The target is a putative redox-active protein of the C_GCAxxG_C_C family: MGNDVKQAQDYFRNGLYCSQAVLMTFCERYGLDKDTAFKISCGLNSGARCADICGAASGAILVIGLKHGGSKEICNAKTEEFLRSFKDKTSGILCRDILGCDISTEEGRDKAKREGLFGTVCVSAVAGAAKALDELGY

The starting binder is a nanobody: EVQLVESGGGLVQAGESLRLSCAASGSISDNMGMGWYRQPPGKQREGVAAIYPGGFKRYAESVKGRFAISKANAKNTVYLQMNSLRPEDTAVYYCKVVLNLGEYWGQGTQVTVSS

A model of the two together, with the target as the first chain:
Amino acid sequence: MGNDVKQAQDYFRNGLYCSQAVLMTFCERYGLDKDTAFKISCGLNSGARCADICGAASGAILVIGLKHGGSKEICNAKTEEFLRSFKDKTSGILCRDILGCDISTEEGRDKAKREGLFGTVCVSAVAGAAKALDELGY
Amino acid sequence: EVQLVESGGGLVQAGESLRLSCAASGSISDNMGMGWYRQPPGKQREGVAAIYPGGFKRYAESVKGRFAISKANAKNTVYLQMNSLRPEDTAVYYCKVVLNLGEYWGQGTQVTVSS
């Protein structure tokens, strides 16, 4: 629903990391309380702190795991399906590729802040992850 | 721009209560991130309590069950109720608001808990 996208964006804009924002928007539907979701997704921000996989995508992958993780084959297929949708919406999967800089470094964080990338690119990535989850039935 | 002013600090004895207030210059709402931080003498600032968008609250382990964060949107104020105070709660307490990726901090209010 459009409410999920808005909720994830509000979470991110107003104090939560991108990984937390996505996971916490969906987690209670699949039996995970928000306090636990907050904790387990915390370190996945900033592409797992090394500008690797986008934290919004990581949060979504945790949602997929909550629903489908009882079967390795199903979970893998659903994760790959999500990643195709996410890549189409964001034009990338890695934090450094989506942002065009490495925010695990001081220089990259300063560039992202200076250019407003958190408020534009990262907000869009959070929205893209939530929208992909909605479209795929989560 | 949001300006924040903390009040309600002071000197108290262990076991007593204080209520800190953080008055905001603009309207506060349910979609703001809000929190209290403290800086004990000679230590780094640490998180104490937060309200995230949607009303989800978190507390530092050291204060769970003793402190409560709340807000009154009509009064543009965030509160920290501090019960069963201990000497290790002695610190300068700061209010923080996050809105649209902007962080706003108050000037701080001193809380001193004597044994």
């Amino acid at each position: 629903m459009g409410n999920d996208v808005k909720q994830a964006q509000d979470y991110f804009r107003n104090g939560l990391y991108c990984s937390q924002a996505v996971l916490m928007t969906f987690c209670e539907r699949y039996g995970l309380d928000k306090d636990t979701a907050f904790k387990i997704s915390c370190g996945l921000n900033s592409g797992a702190r090394c500008a690797d996989i986008c934290g919004a995508a990581s949060g979504a992958i945790l949602v997929i795991g909550l629903k489908h993780g009882g079967s390795k084959e199903i979970c893998n297929a659903k994760t790959e399906e999500f990643l195709r949708s996410f890549k189409d919406k964001t034009s990338g999967i890695l934090c450094r590729d989506i942002l065009g800089c490495d925010i695990s470094t001081e220089e990259g964080r300063d560039k992202a802040k200076r250019e407003g990338l958190f408020g534009t690119v990262c907000v869009s990535a959070v929205a893209g992850a939530a929208k992909a989850l909605d479209e795929l039935g989560y | 721009e949001v300006q924040l002013v903390e009040s309600g600090g002071g000197l108290v004895q262990a076991g007593e209560s204080l209520r800190l207030s953080c008055a905001a210059s603009g309207s506060i709402s349910d979609n703001m991130g809000m929190g209290w931080y403290r800086q004990p003498p000679g230590k780094q600032r640490e998180g104490v309590a937060a309200i995230y968008p949607g009303g989800f609250k978190r507390y530092a382990e050291s204060v769970k069950g003793r402190f409560a964060i709340s807000k009154a949107n009509a009064k543009n104020t965030v509160y920290l109720q501090m019960n069963s105070l201990r000497p290790e709660d002695t610190a300068v307490y700061y209010c923080k608001v996050v809105l649209n990726l902007g962080e706003y901090w108050g000037q701080g209010t001193q809380v001193t808990v004597s044994s």

The site centres on the target's N14–G15–L16 loop and its neighbouring helices. Binder N31 and G33 in CDR1, and N100 in CDR3, make backbone hydrogen bonds with target N14. CDR2 lies against target Y11 and the surface around F38, while binder L101 in CDR3 meets target F12, R13 and F118. Numbering is sequential along each chain, not by an antibody scheme. All structures and effects described here are computed, not measured.

## Step 1: R58D

What does reversing a charge in CDR2 with R58D do?

Result: The predicted effect is neutral, and the mutation is not kept. Binder R58 forms a salt bridge with target D35 and rests on F38, but sits near the like-charged K39. Aspartate makes no lasting contact, and other contacts shift. Arginine's attraction and repulsion may roughly cancel.

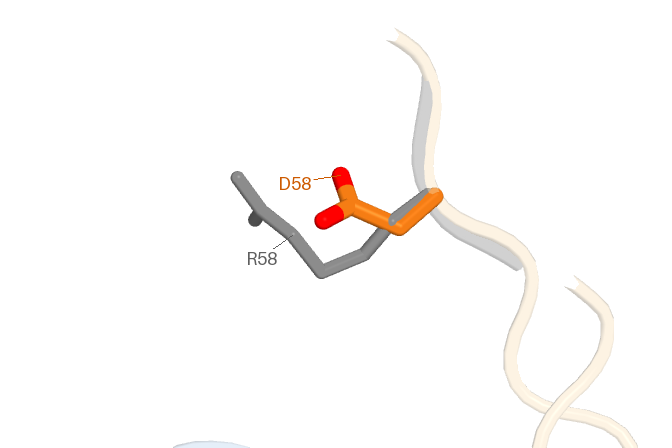
R58D, with the old binder laid onto the new pose, the old side chain gray and the new one orange; target residues, blue in close-ups, are too distant to appear. Dashes in these pictures mark polar contacts in a single prediction; the text counts only contacts that most of the models share.

## Step 2: N100R

How does N100R in CDR3 fare?

Result: The predicted effect is strongly negative. Binder N100 has a backbone hydrogen bond with target N14, whereas the arginine variant cannot be placed reliably. A long, positive side chain may fit poorly beside target R13.

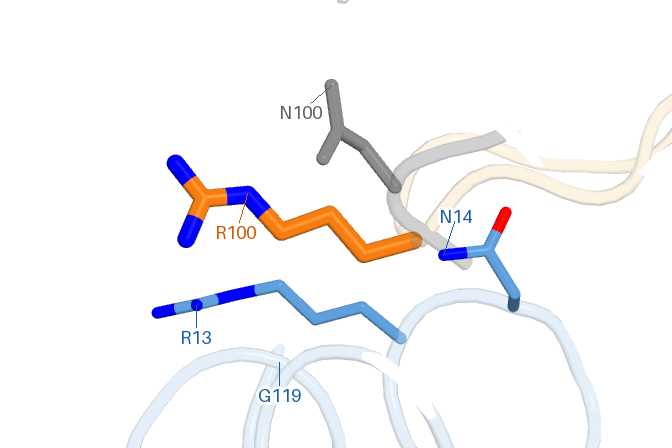
N100R with target R13, N14 and G119.

## Step 3: G33H

What happens when G33H adds a ring to CDR1?

Result: The mutation has a negative predicted effect. Binder G33 bonds backbone to backbone with target N14, and with histidine the pose becomes uncertain. So close an approach probably leaves little room for a side chain.

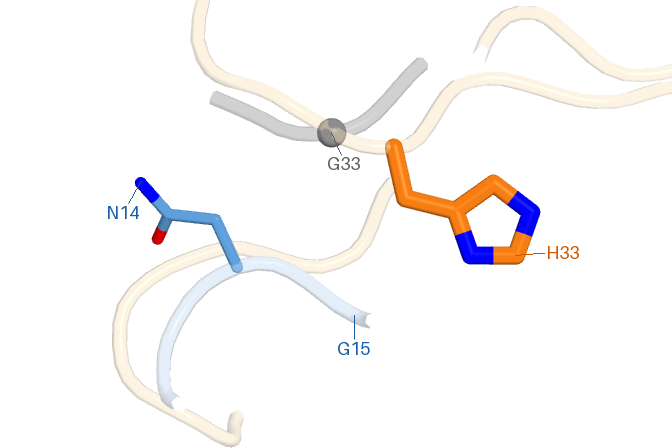
G33H with target N14 and G15.

## Step 4: R58V

What does a small hydrophobic residue, R58V, do in CDR2?

Result: The prediction is essentially unchanged, so binder R58 stays. Valine still touches target F38 but cannot pair with D35, again suggesting that the salt bridge brings little net benefit.

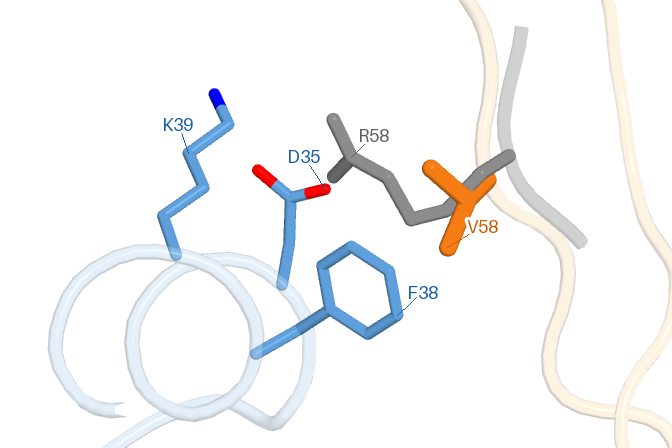
R58V with target D35, F38 and K39.

## Step 5: G33L

How does CDR1 respond to the aliphatic side chain of G33L?

Result: The predicted effect is negative. Leucine only grazes target N14 and G15, without glycine's backbone bond, and binder Y52 loses contact with target G15. As with histidine, bulk seems to hold the loop away.

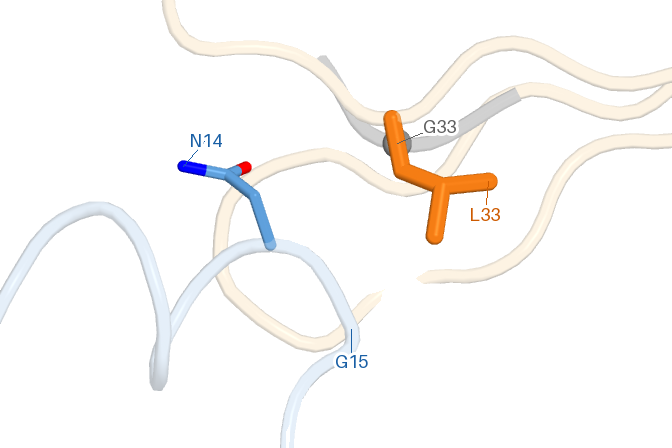
G33L with target N14 and G15.

## Step 6: F56D/R58Y

What follows from the paired CDR2 mutations F56D/R58Y?

Result: Together they have a strongly negative predicted effect. Binder F56 normally lies against target M24, K34, D35 and F38, and the variant finds no dependable pose. Putting a charge on this partly hydrophobic patch, beside target D35, is a plausible cause, but neither mutation is tested alone.

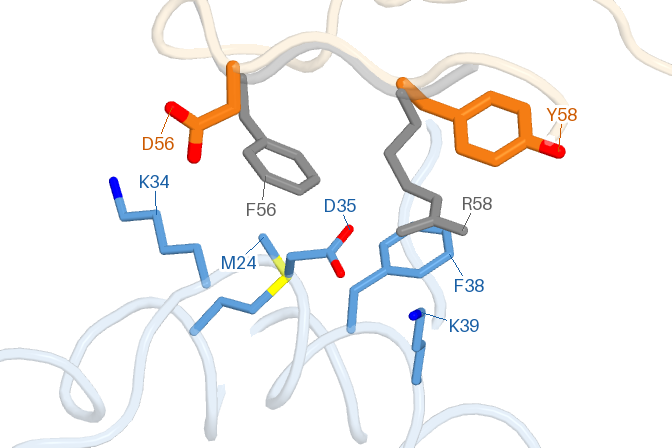
F56D/R58Y laid onto the earlier pose, with target M24, K34, D35, F38 and K39.

## Step 7: Y52M

What if Y52M trades a CDR2 ring for a flexible chain?

Result: The predicted effect is neutral, and binder Y52 remains. Tyrosine touches target G15, L16 and F38, while methionine keeps only F38, with binder P53 picking up L16. Binder G33 loses its bond to target N14, and binder L101 its contact with target F118. The contacts do not explain why these losses cost so little.

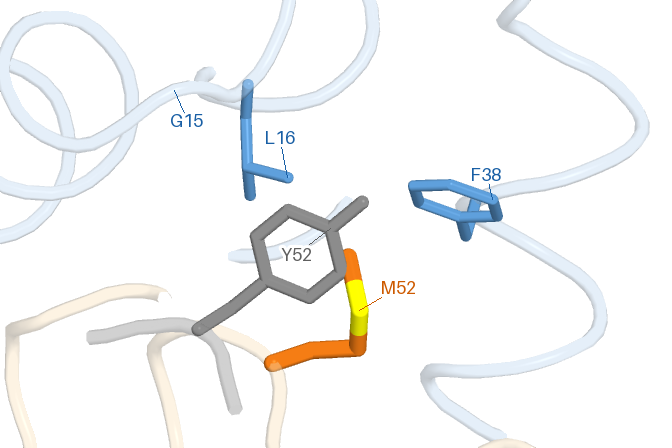
Y52M with target G15, L16 and F38.

## Step 8: G33L/L101D

How does G33L/L101D, spanning CDR1 and CDR3, fare?

Result: The predicted effect is negative and large. No reliable pose replaces the one in which binder G33 bonds to target N14 and binder L101 nestles against target F12, R13 and F118. G33L alone does less harm, so aspartate probably adds a penalty among these aromatic rings.

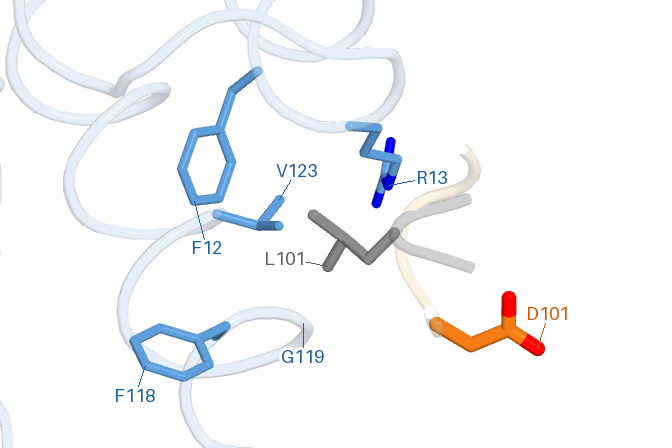
L101D laid onto the earlier pose, with target F12, R13, F118, G119 and V123.

## Step 9: P53Y

What comes of replacing the CDR2 proline through P53Y?

Result: There is no appreciable predicted effect, so proline stays. Packing moves from target Y11 and N14 to D10 and Y11, while binder N31 and G33 lose their backbone bonds with target N14. The new packing may offset those losses.

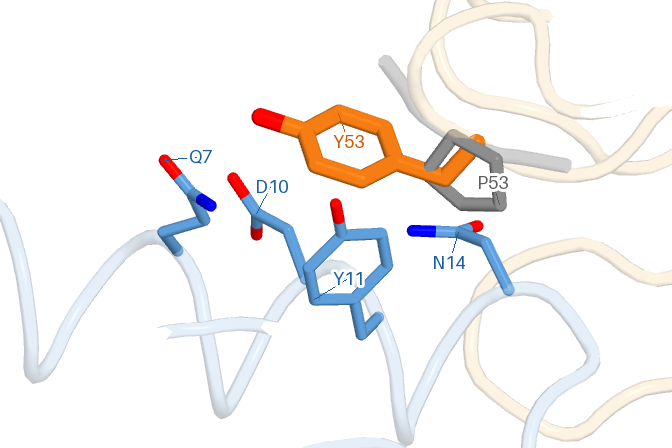
P53Y with target Q7, D10, Y11 and N14.

## Step 10: N100H

How does N100H affect CDR3?

Result: Its predicted effect is negative. The pose is uncertain, so asparagine's backbone bond with target N14 cannot be assumed to survive. Both histidine and arginine are larger than asparagine, which suggests limited space.

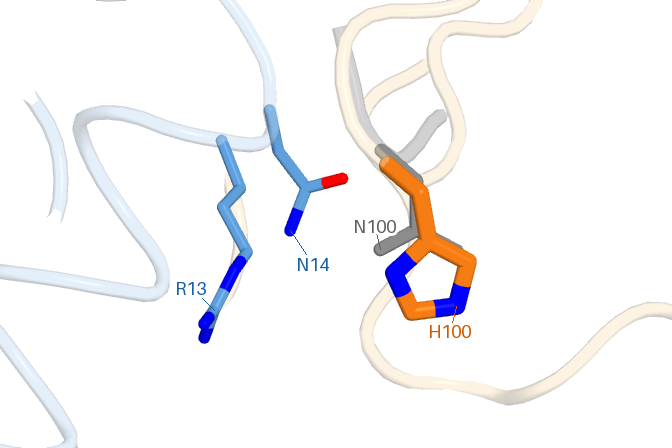
N100H with target R13 and N14.

## Step 11: R58Y/L101Y

What do the tyrosines of R58Y/L101Y do in CDR2 and CDR3?

Result: The pair has a negative predicted effect. Binder Y58 holds none of arginine's contacts. Binder Y101 touches target F118 and G119, giving up leucine's packing with target F12 and R13 and its backbone bond to R13. Since other mutations at position 58 are neutral, L101Y is the likelier cause, though it is not isolated.

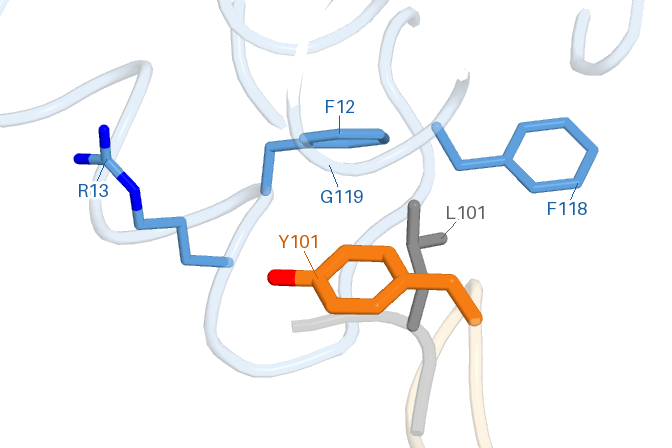
L101Y, with the old binder laid onto the new pose, beside target F12, R13, F118 and G119.

## Step 12: L101E

What happens when L101E alone puts an acid in CDR3?

Result: The predicted effect is negative. Leucine's fit against target F12, R13 and F118 gives way to an unresolved pose. Although glutamate could in principle pair with R13, this spot appears to prefer a nonpolar side chain.

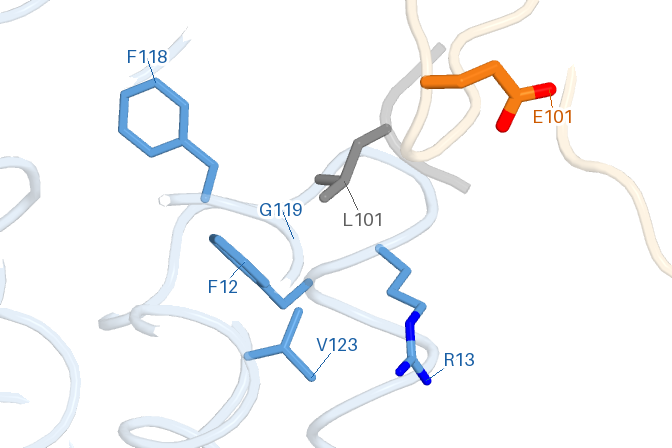
L101E laid onto the earlier pose, with target F12, R13, F118, G119 and V123.

## Step 13: G54N/G102V

What does replacing glycines in CDR2 and CDR3 with G54N/G102V do?

Result: The predicted effect is positive, making this the best design so far. Neither glycine has a stable target contact. Binder N54 now reaches target Q7 and Y11, V102 still makes no steady contact, and binder N31 loses its backbone bond with target N14. The added packing may help, as may a stiffer CDR3, but the contributions cannot be separated.

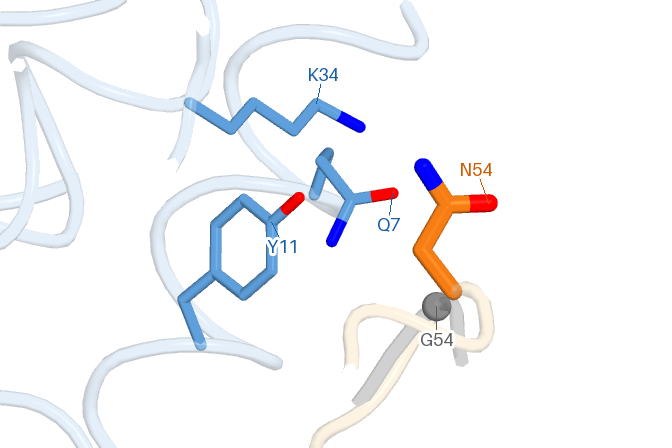
G54N with target Q7, Y11 and K34.

## Step 14: N54Y

How does N54Y, at the same CDR2 position, compare?

Result: It has a positive predicted effect and is carried forward. Tyrosine keeps asparagine's contacts with target Q7 and Y11 and adds packing and a hydrogen bond with D10. Binder N31 also regains its bond with target N14. A broad ring with a polar tip seems well matched to this mixed aromatic and polar helix face.

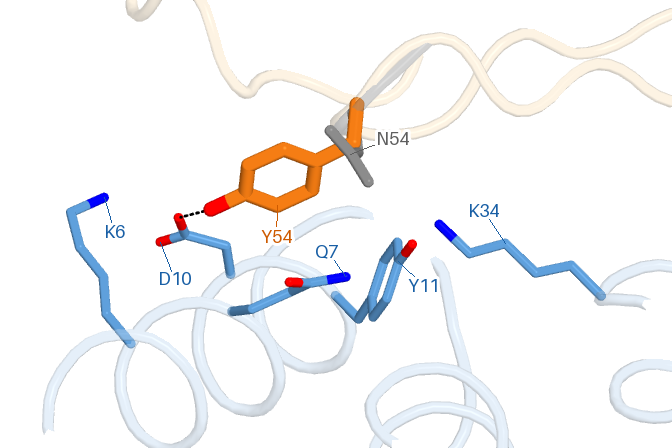
N54Y with target K6, Q7, D10, Y11 and K34.

## Step 15: V98T

What if V98T introduces a hydroxyl into CDR3?

Result: The predicted effect is neutral, and the best design so far retains valine. Both residues rest against target N14 and G15, so their shared shape may matter more than polarity.

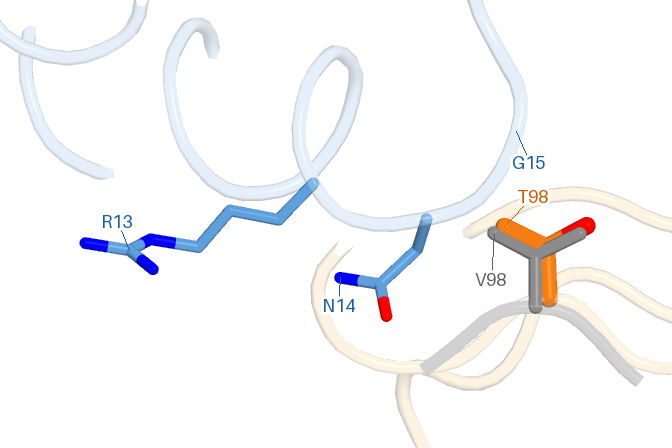
V98T with target R13, N14 and G15.

## Step 16: G55D

What does G55D, an added acid in CDR2, do?

Result: The predicted effect is positive, and the mutation is kept. Neither glycine nor aspartate steadily touches the target, but the backbone bond between binder G33 and target N14, seen in the starting design, is regained. The benefit may be indirect, perhaps through loop shape.

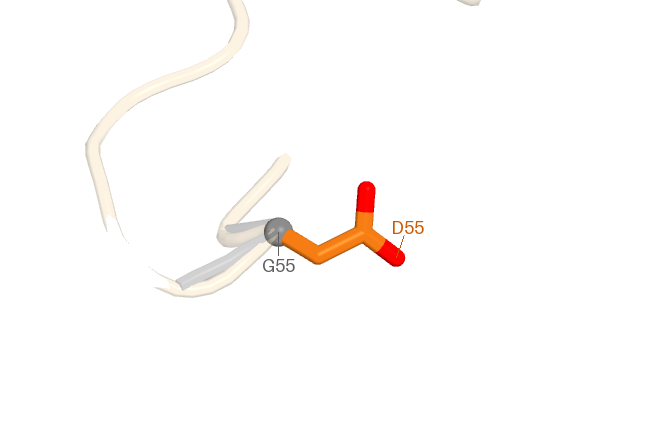
G55D, with no target residue near enough to be drawn.

## What this target wants

The best design overall carries G54Y/G55D/G102V, with a strongly positive predicted effect relative to the start and a confidently modelled interface: EVQLVESGGGLVQAGESLRLSCAASGSISDNMGMGWYRQPPGKQREGVAAIYPYDFKRYAESVKGRFAISKANAKNTVYLQMNSLRPEDTAVYYCKVVLNLVEYWGQGTQVTVSS

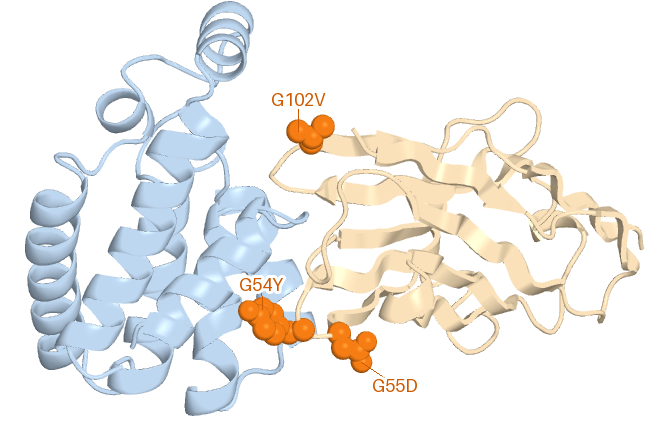
The final complex, with the target pale blue, the binder pale orange and side chains that differ from the start as orange spheres.

The predictions favor a close fit around target R13 and N14, held by backbone hydrogen bonds involving binder N31, G33, N100 and L101. They prefer glycine at 33 and asparagine at 100 to the larger residues tried.

Hydrophobic packing flanks this centre, with binder L101 against target F12 and F118, and binder F56 against target M24 and F38. Tyrosine at binder position 54 extends the interface onto target Q7, D10 and Y11. Binder D55 is favored without direct contact, while the separate value of V102 is unknown. Binder positions 52, 53, 58 and 98 accept the single mutations tried, without gain.

The predictions argue against bulk at binder positions 33 and 100 and against an acid at 101. On the weaker evidence of paired mutations, they also disfavor tyrosine at 101 and aspartate in place of the aromatic ring at 56.